# Side-chain swaps in a nanobody against a viral endonuclease

## The target surface and the starting design

The nanobody covered a patch of an endonuclease from a prokaryotic dsDNA virus, where aromatic and aliphatic side chains from a helix and nearby strands lay beside basic residues. All structures and binding effects described here were computed, and none was measured in an experiment.

Target sequence: MSIRFENKKDLERENKAVSFFCKLYGFTFKKLGDNDVDFAIIKNNRIICYLEVKGRNRYLNDCYPLPVAIRKLLKLSDKRLNPVMLWACYDGIIFSRVELLKGEIKTGGRKPRVGSTNDIEIMAYYDKDKNLIEVKYEMQKL

Starting nanobody: EVQLVESGGGVVQPGGSLRLSCVASRIIDFLPVRAWYRQTPGNQRDWLATIIGPSHREYADSVKGRFTVSRDNAKNTVYLQMNSLRPEDTALYYCRDVTNDYWGQGTLVTVSS

This is the structural model for those sequences.
Amino acid sequence: MSIRFENKKDLERENKAVSFFCKLYGFTFKKLGDNDVDFAIIKNNRIICYLEVKGRNRYLNDCYPLPVAIRKLLKLSDKRLNPVMLWACYDGIIFSRVELLKGEIKTGGRKPRVGSTNDIEIMAYYDKDKNLIEVKYEMQKL
Amino acid sequence: EVQLVESGGGVVQPGGSLRLSCVASRIIDFLPVRAWYRQTPGNQRDWLATIIGPSHREYADSVKGRFTVSRDNAKNTVYLQMNSLRPEDTALYYCRDVTNDYWGQGTLVTVSS
């Protein structure tokens, strides 16, 4: 018996990304509630940081700039959380401490409609830079 | 401020070995990512090896099988073990804390007969 969601492949990619991140450091994680940051990251029975995961339907070599809605970044505004942003690409992950992200803030997303302010979305765009850590998933080698 | 200090460079014959050390002035224990690079005059720094967390290691193809990166947390030190050295490995070698973007000042390795 299995429970399936409409975006099963996207959910699987995000779960794979968090698990891979934690494996790199020997951490564990706890999924948090829907109105919270996605995960608490645990080392030695202590929470050491909080992590937000975004699926990115791109490969590492073609995923920049990385767009993030400002409303998602607001979840990560408390520096006491040691917040980390993680992007789950097809072939690996990109992560950074939120404090080191340098991005451009613009209006973006969908075109505005006459008489509606809900169509406007403020976005941060992050270009590739030396502070973004890319880790490619291990693939079978000859 | 954290300072990274490389050591262990020197002159060695082809086929020889050296171990480079990179000591941090303070413990860097949040999401550690440490890397080694090298640079020859007139060229950009080339990535060689990275250690992420306690044991995840990646290597450039040019050094895979000859170089090994490792760490000793008790000493705040990351090592680059370089074996089967070749004249083309002659360069200034740098370590870097990628998570916090700190660089060392480099240690010179010369491989010559």

Residues are numbered sequentially along each chain, not by an antibody scheme. In the binder's CDR1, Phe30 rested against target Cys49, Asn82, Val84 and Arg97, while Leu31 met target Phe21, Tyr25 and Phe27. CDR2 covered the target's helical Leu24 and Tyr25. CDR3 lay against target Ile133 and made polar contacts with Arg97 and Lys130.

## Leu31Gly and Pro54Thr

Predicted affinity decreased sharply when Leu31Gly in CDR1 was combined with Pro54Thr in CDR2. Both original residues had touched target Tyr25, and the leucine also reached Phe21 and Phe27. The candidate could not be placed reliably on the target. Stripping a hydrophobic side chain from this aromatic cluster was a plausible cause, but neither swap was tested alone.

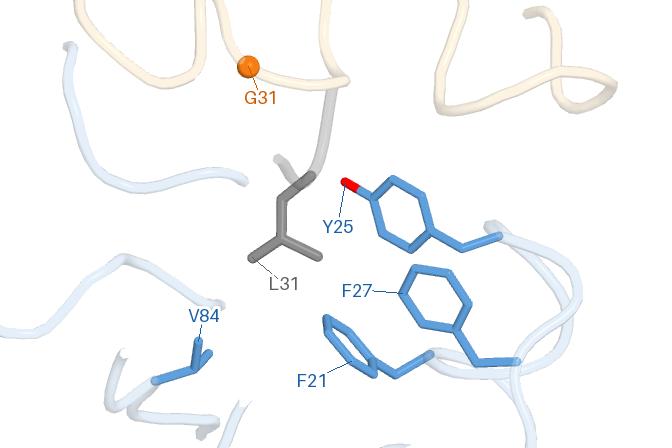
Leu31Gly laid onto the earlier design's pose, with the old side chain in gray, the new residue in orange and target Phe21, Tyr25, Phe27 and Val84 in blue. Throughout, dashed lines are the polar contacts of just the one model drawn; the text counts only contacts that most of the models share.

## Gly53Ala

The CDR2 swap Gly53Ala came out behind the starting design in the prediction. Glycine and alanine both only grazed target Leu24 and Tyr25, so the contacts did not explain the loss. The loop may depend on a backbone shape that glycine adopts more easily.

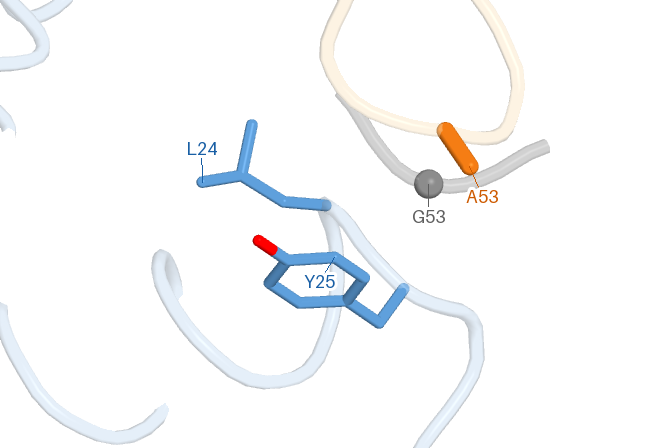
Gly53Ala beside target Leu24 and Tyr25.

## His56Asn

With His56Asn in CDR2, predicted affinity was lower than for the starting design. Asparagine kept the histidine's contact with target Leu24. Elsewhere, binder Pro32 gained a backbone hydrogen bond to target Tyr25, while binder Pro54 lost its packing on that ring. The smaller amide may have supported the loop less well at this hydrophobic edge.

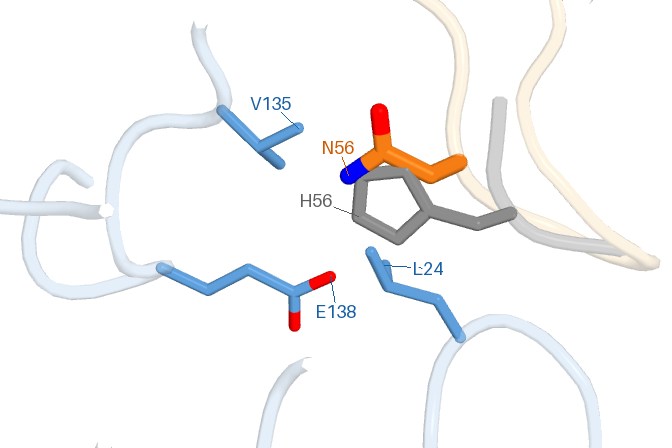
His56Asn with target Leu24, Val135 and Glu138.

## Pro54Asn

Pro54Asn in CDR2 was predicted to be harmless but brought no gain, and it was not kept. The proline's packing against target Tyr25 gave way to a hydrogen bond between the backbones of the asparagine and target Leu24. Binder Ile52 lost contact with Leu24, and binder Arg96 lost its bond to the backbone of target Lys130. These changes may have roughly cancelled.

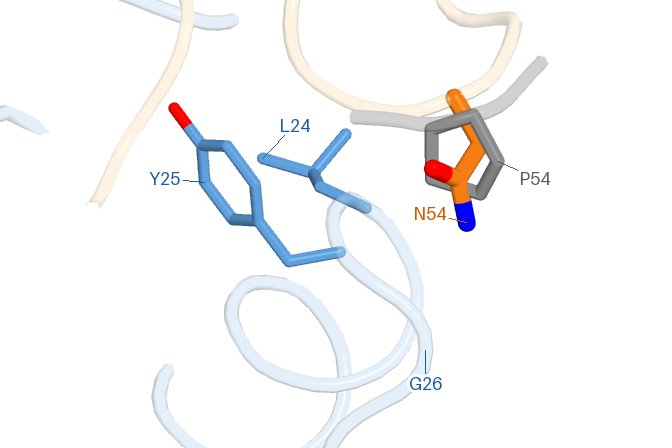
Pro54Asn near target Leu24, Tyr25 and Gly26.

## Leu31Tyr and Ile52Leu

The candidate pairing Leu31Tyr in CDR1 with Ile52Leu in CDR2 came out far behind the starting design in the prediction. Both original side chains had leaned on target Tyr25, and no dependable binding arrangement emerged without them. A larger, more polar tyrosine might have crowded the aromatic cluster, although this candidate could not separate the swaps.

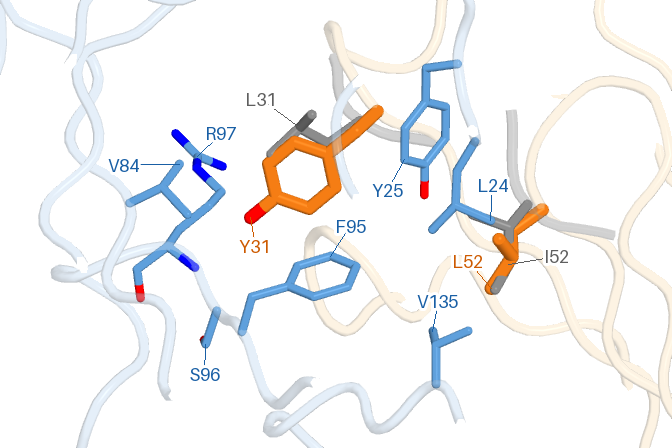
Leu31Tyr and Ile52Leu among target residues including Leu24, Tyr25, Val84, Phe95 and Arg97.

## Ile52Leu

On its own, Ile52Leu was predicted to be harmful. Isoleucine had lain against target Leu24 and Tyr25, whereas leucine met Val135 instead. Because the two are isomers, the position of the branch probably mattered for fitting the helix. The loss was smaller than in the preceding pair, suggesting that Leu31Tyr had added harm there.

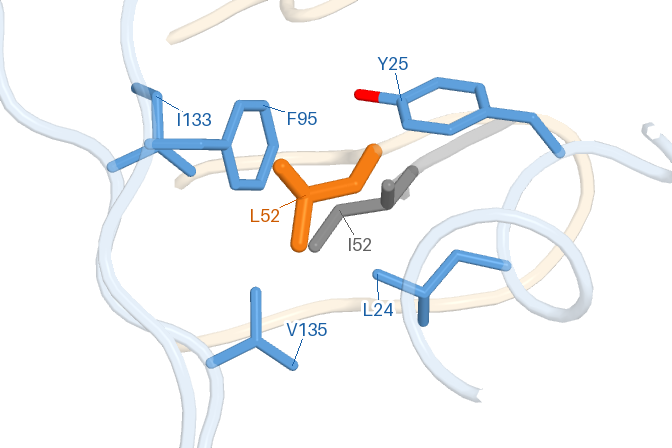
Ile52Leu with target Leu24, Tyr25, Phe95, Ile133 and Val135.

## Glu58Ile

Predicted affinity was essentially unchanged by Glu58Ile in CDR2, so the starting design remained the best design so far. Glutamate had only brushed target Val135 and Lys136, and isoleucine made no lasting contact. There was apparently little to lose, and the added hydrophobic surface found no partner.

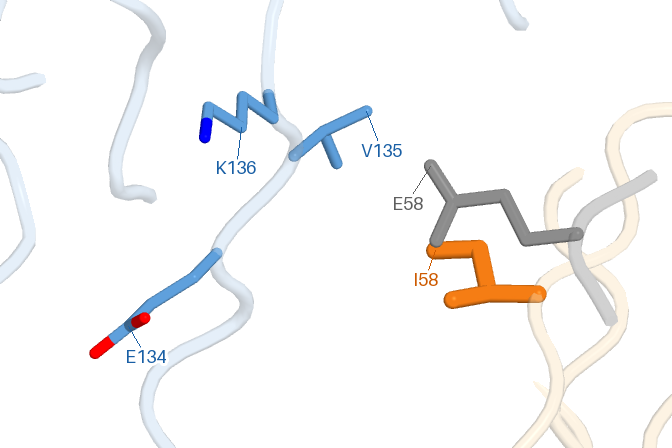
Glu58Ile shown with target Glu134, Val135 and Lys136.

## Val98Ile

Predicted affinity increased with Val98Ile in CDR3, and this candidate became the best design so far. Isoleucine retained the valine's contact with target Ile133 and also reached Asn131, although binder Pro54 no longer lay against target Tyr25. The extra carbon probably filled spare room while preserving the branch next to the backbone.

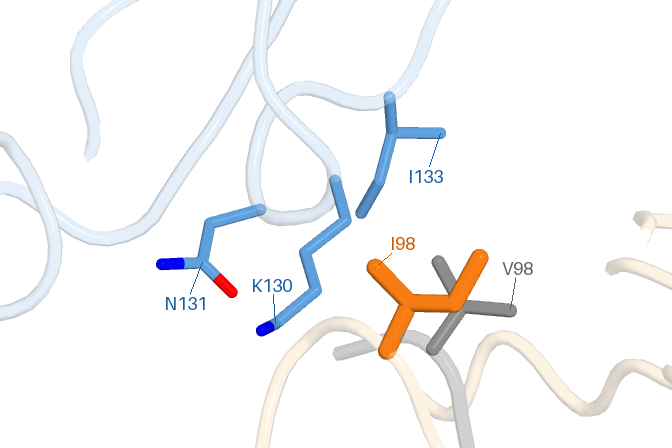
Val98Ile beside target Lys130, Asn131 and Ile133.

## Gly53Leu and Ile98Leu

Combining Gly53Leu in CDR2 with Ile98Leu in CDR3 left predicted affinity far lower than for the Val98Ile design. Glycine had sat at the fringe of target Leu24 and Tyr25, and isoleucine against Asn131 and Ile133. The new complex was too uncertain for contacts to be assigned. Bulk at position 53, altered branching at position 98 or both could have been responsible.

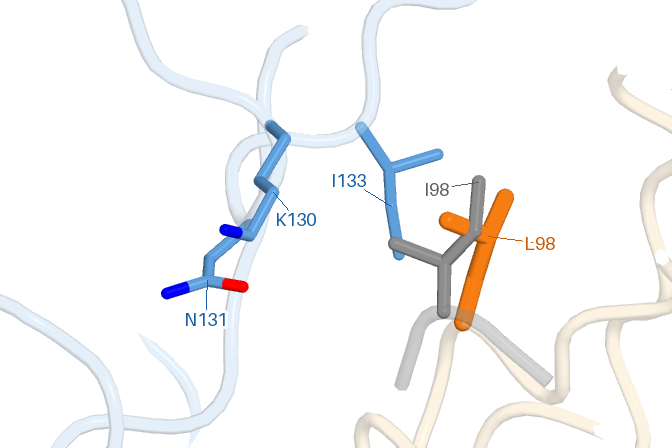
Ile98Leu laid onto the earlier design's pose, with target Lys130, Asn131 and Ile133.

## Ile52Phe and Gly53Leu

The adjacent CDR2 swaps Ile52Phe and Gly53Leu were together predicted to be very harmful. Both enlarged residues that had faced target Leu24 and Tyr25, and the candidate had no trustworthy placement. Crowding or loop distortion would fit the earlier losses at these positions, but each swap's share remained unknown.

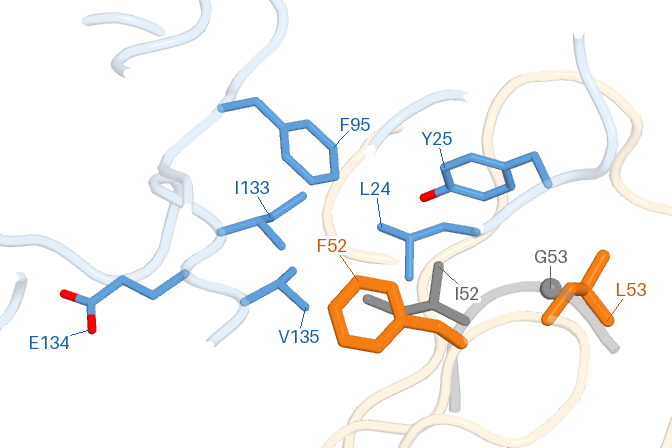
Ile52Phe and Gly53Leu with target residues including Leu24, Tyr25, Phe95 and Val135.

## Pro32Asn

Pro32Asn in CDR1 decreased predicted affinity relative to the best design so far. Proline had made a backbone hydrogen bond to target Tyr25, while asparagine held no stable contact. Binder Leu31 traded target Phe27 for Phe95, and binder Arg96 lost its hydrogen bonds to target Lys130 and Asn131. Gains such as a salt bridge from binder Asp29 to target Arg97 did not compensate. Removing the rigid proline may have let the loop shift.

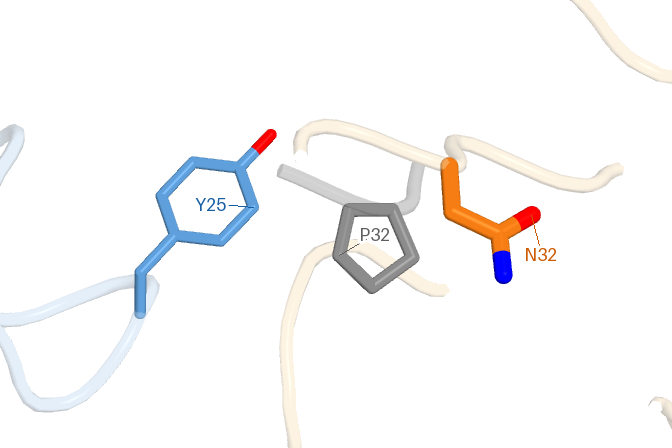
Pro32Asn shown with target Tyr25.

## Tyr59Trp

The CDR2 swap Tyr59Trp came out level with the best design so far in the prediction and was not carried forward. Neither aromatic side chain touched the target consistently, which probably explained why the larger ring made no difference here.

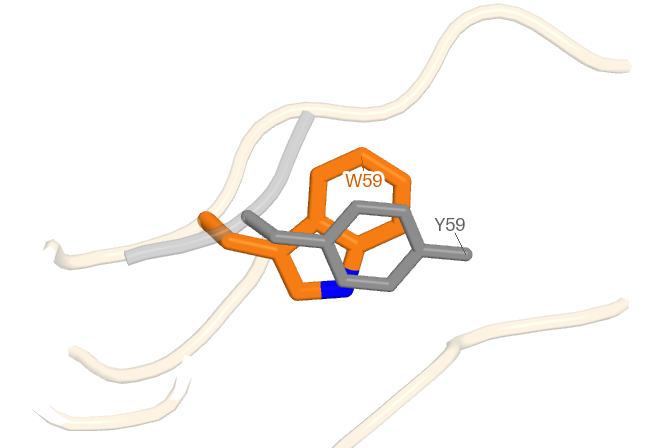
Tyr59Trp, with no target residue close enough to be drawn.

## Pro54Glu

Predicted affinity was lower after Pro54Glu in CDR2. In the best design so far, the proline only skimmed target Leu24. Glutamate formed a backbone-to-backbone hydrogen bond with that residue and lay against Tyr25, so the contacts did not account for the loss. As asparagine had been tolerated earlier, a charge beside this hydrophobic patch may have been the cost.

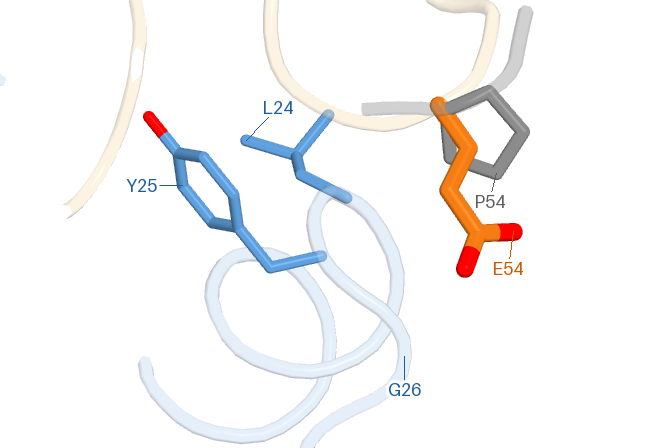
Pro54Glu near target Leu24, Tyr25 and Gly26.

## Pro32Asp and Thr99Gln

Together, Pro32Asp in CDR1 and Thr99Gln in CDR3 left predicted affinity about the same, and neither was kept. Threonine had rested on target Arg97. The longer glutamine hydrogen-bonded to target Ser96 and the Arg97 backbone, touched Leu100 and Ile133, and bonded through its own backbone to Asn131.

Aspartate, however, lost the proline's bond to target Tyr25. As with Pro32Asn, binder Leu31 left target Phe27 and binder Arg96 lost hydrogen bonds. A gain at position 99 may have offset a loss at position 32, though neither swap was isolated.

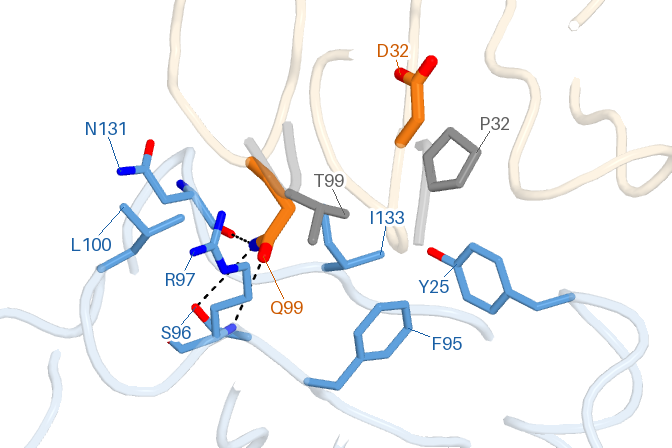
Thr99Gln and Pro32Asp with target residues including Tyr25, Ser96, Arg97, Leu100 and Ile133.

## Glu58Gln

Glu58Gln in CDR2 was predicted to be helpful and joined Val98Ile in the best design so far. Glutamate had made only glancing contact with the target strand from Glu134 to Lys136. Glutamine hydrogen-bonded to the Glu134 backbone and settled against Val135, while binder Pro54 regained its contact with target Tyr25. An amide can donate a hydrogen bond to a backbone carbonyl, which may explain why it helped where merely removing the charge with isoleucine had not.

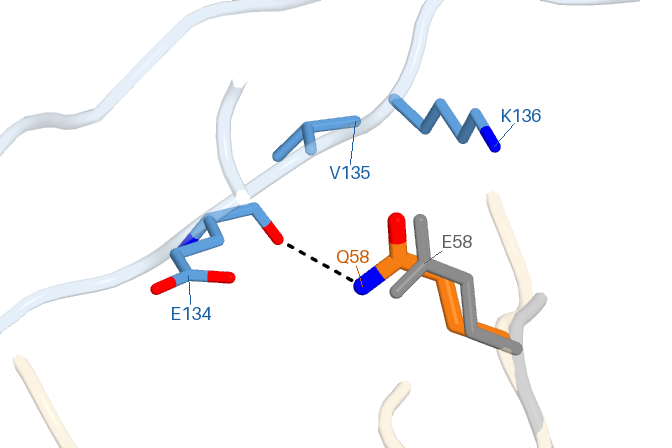
Glu58Gln alongside target Glu134, Val135 and Lys136.

## His56Arg and Tyr59Trp

The candidate carrying His56Arg and Tyr59Trp, both in CDR2, came out ahead of the best design so far in the prediction, and both swaps were kept. Arginine preserved the histidine's contacts with target Leu24 and Val135, extended to Met139 and hydrogen-bonded to the Lys136 backbone. Where tyrosine had made no lasting contact, tryptophan lay against target Gln140 and Leu142 and bonded to Gln140 through its backbone. Binder Gln58 also gained a bond to the target Lys136 backbone.

Tyr59Trp alone had been neutral, so the long arginine may have helped bring the target's C-terminal tail within reach. That earlier candidate also lacked Gln58, however, and His56Arg was never tested alone.

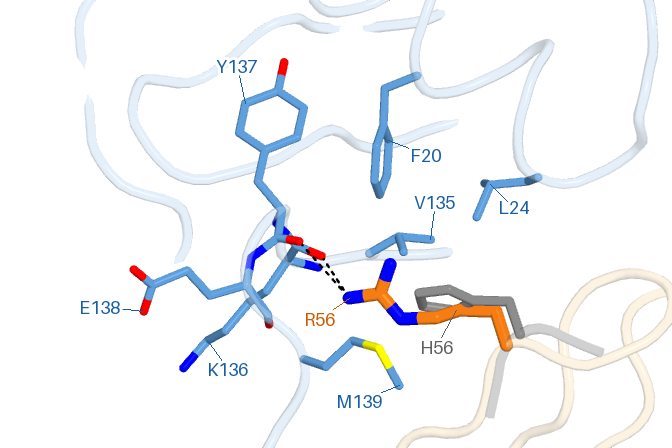
His56Arg among target residues including Leu24, Val135, Lys136 and Met139.

## The final design

The best design overall carried His56Arg, Glu58Gln, Tyr59Trp and Val98Ile. Its predicted affinity was far higher than that of the starting design, and its interface was modelled with confidence.

Final nanobody: EVQLVESGGGVVQPGGSLRLSCVASRIIDFLPVRAWYRQTPGNQRDWLATIIGPSRRQWADSVKGRFTVSRDNAKNTVYLQMNSLRPEDTALYYCRDITNDYWGQGTLVTVSS

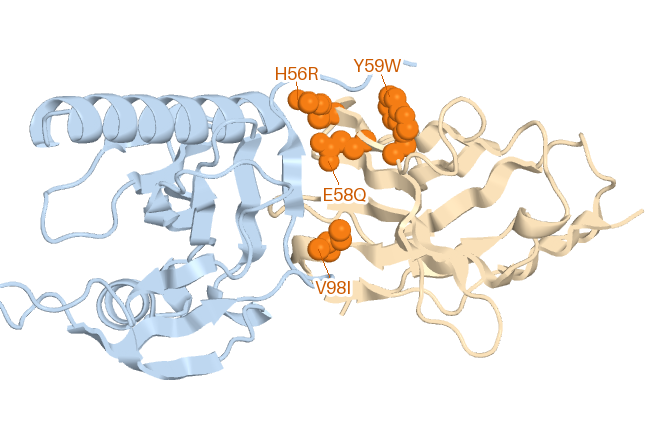
The whole final complex, with the target in pale blue, the binder in pale orange and the side chains that differ from the start as orange spheres.

## What this target wants from a binder

The predictions favored a closely fitted hydrophobic core. Binder Leu31, Pro32 and Ile52 gathered around target Tyr25, while binder Phe30 covered target Cys49, Asn82 and Arg97. Binder Val33 and a branched isoleucine at position 98 covered target Ile133. Binder Arg96 and Asn100, which were never varied, supplied hydrogen bonds nearby.

Beyond that core, the predictions favored hydrogen-bond donors able to reach the backbone of target Glu134 and Lys136. Glutamine served at position 58, as did arginine at position 56 when accompanied by a tryptophan at position 59 against the target's tail.

The predictions argued against leucine at position 52, even a small side chain in place of Gly53, asparagine at position 32 or 56, and glutamate at position 54. Shrinking or enlarging Leu31 also looked risky, although that evidence came only from paired swaps. Overall, they favored preserving the fit around the target helix while extending contacts along the neighboring strand and tail.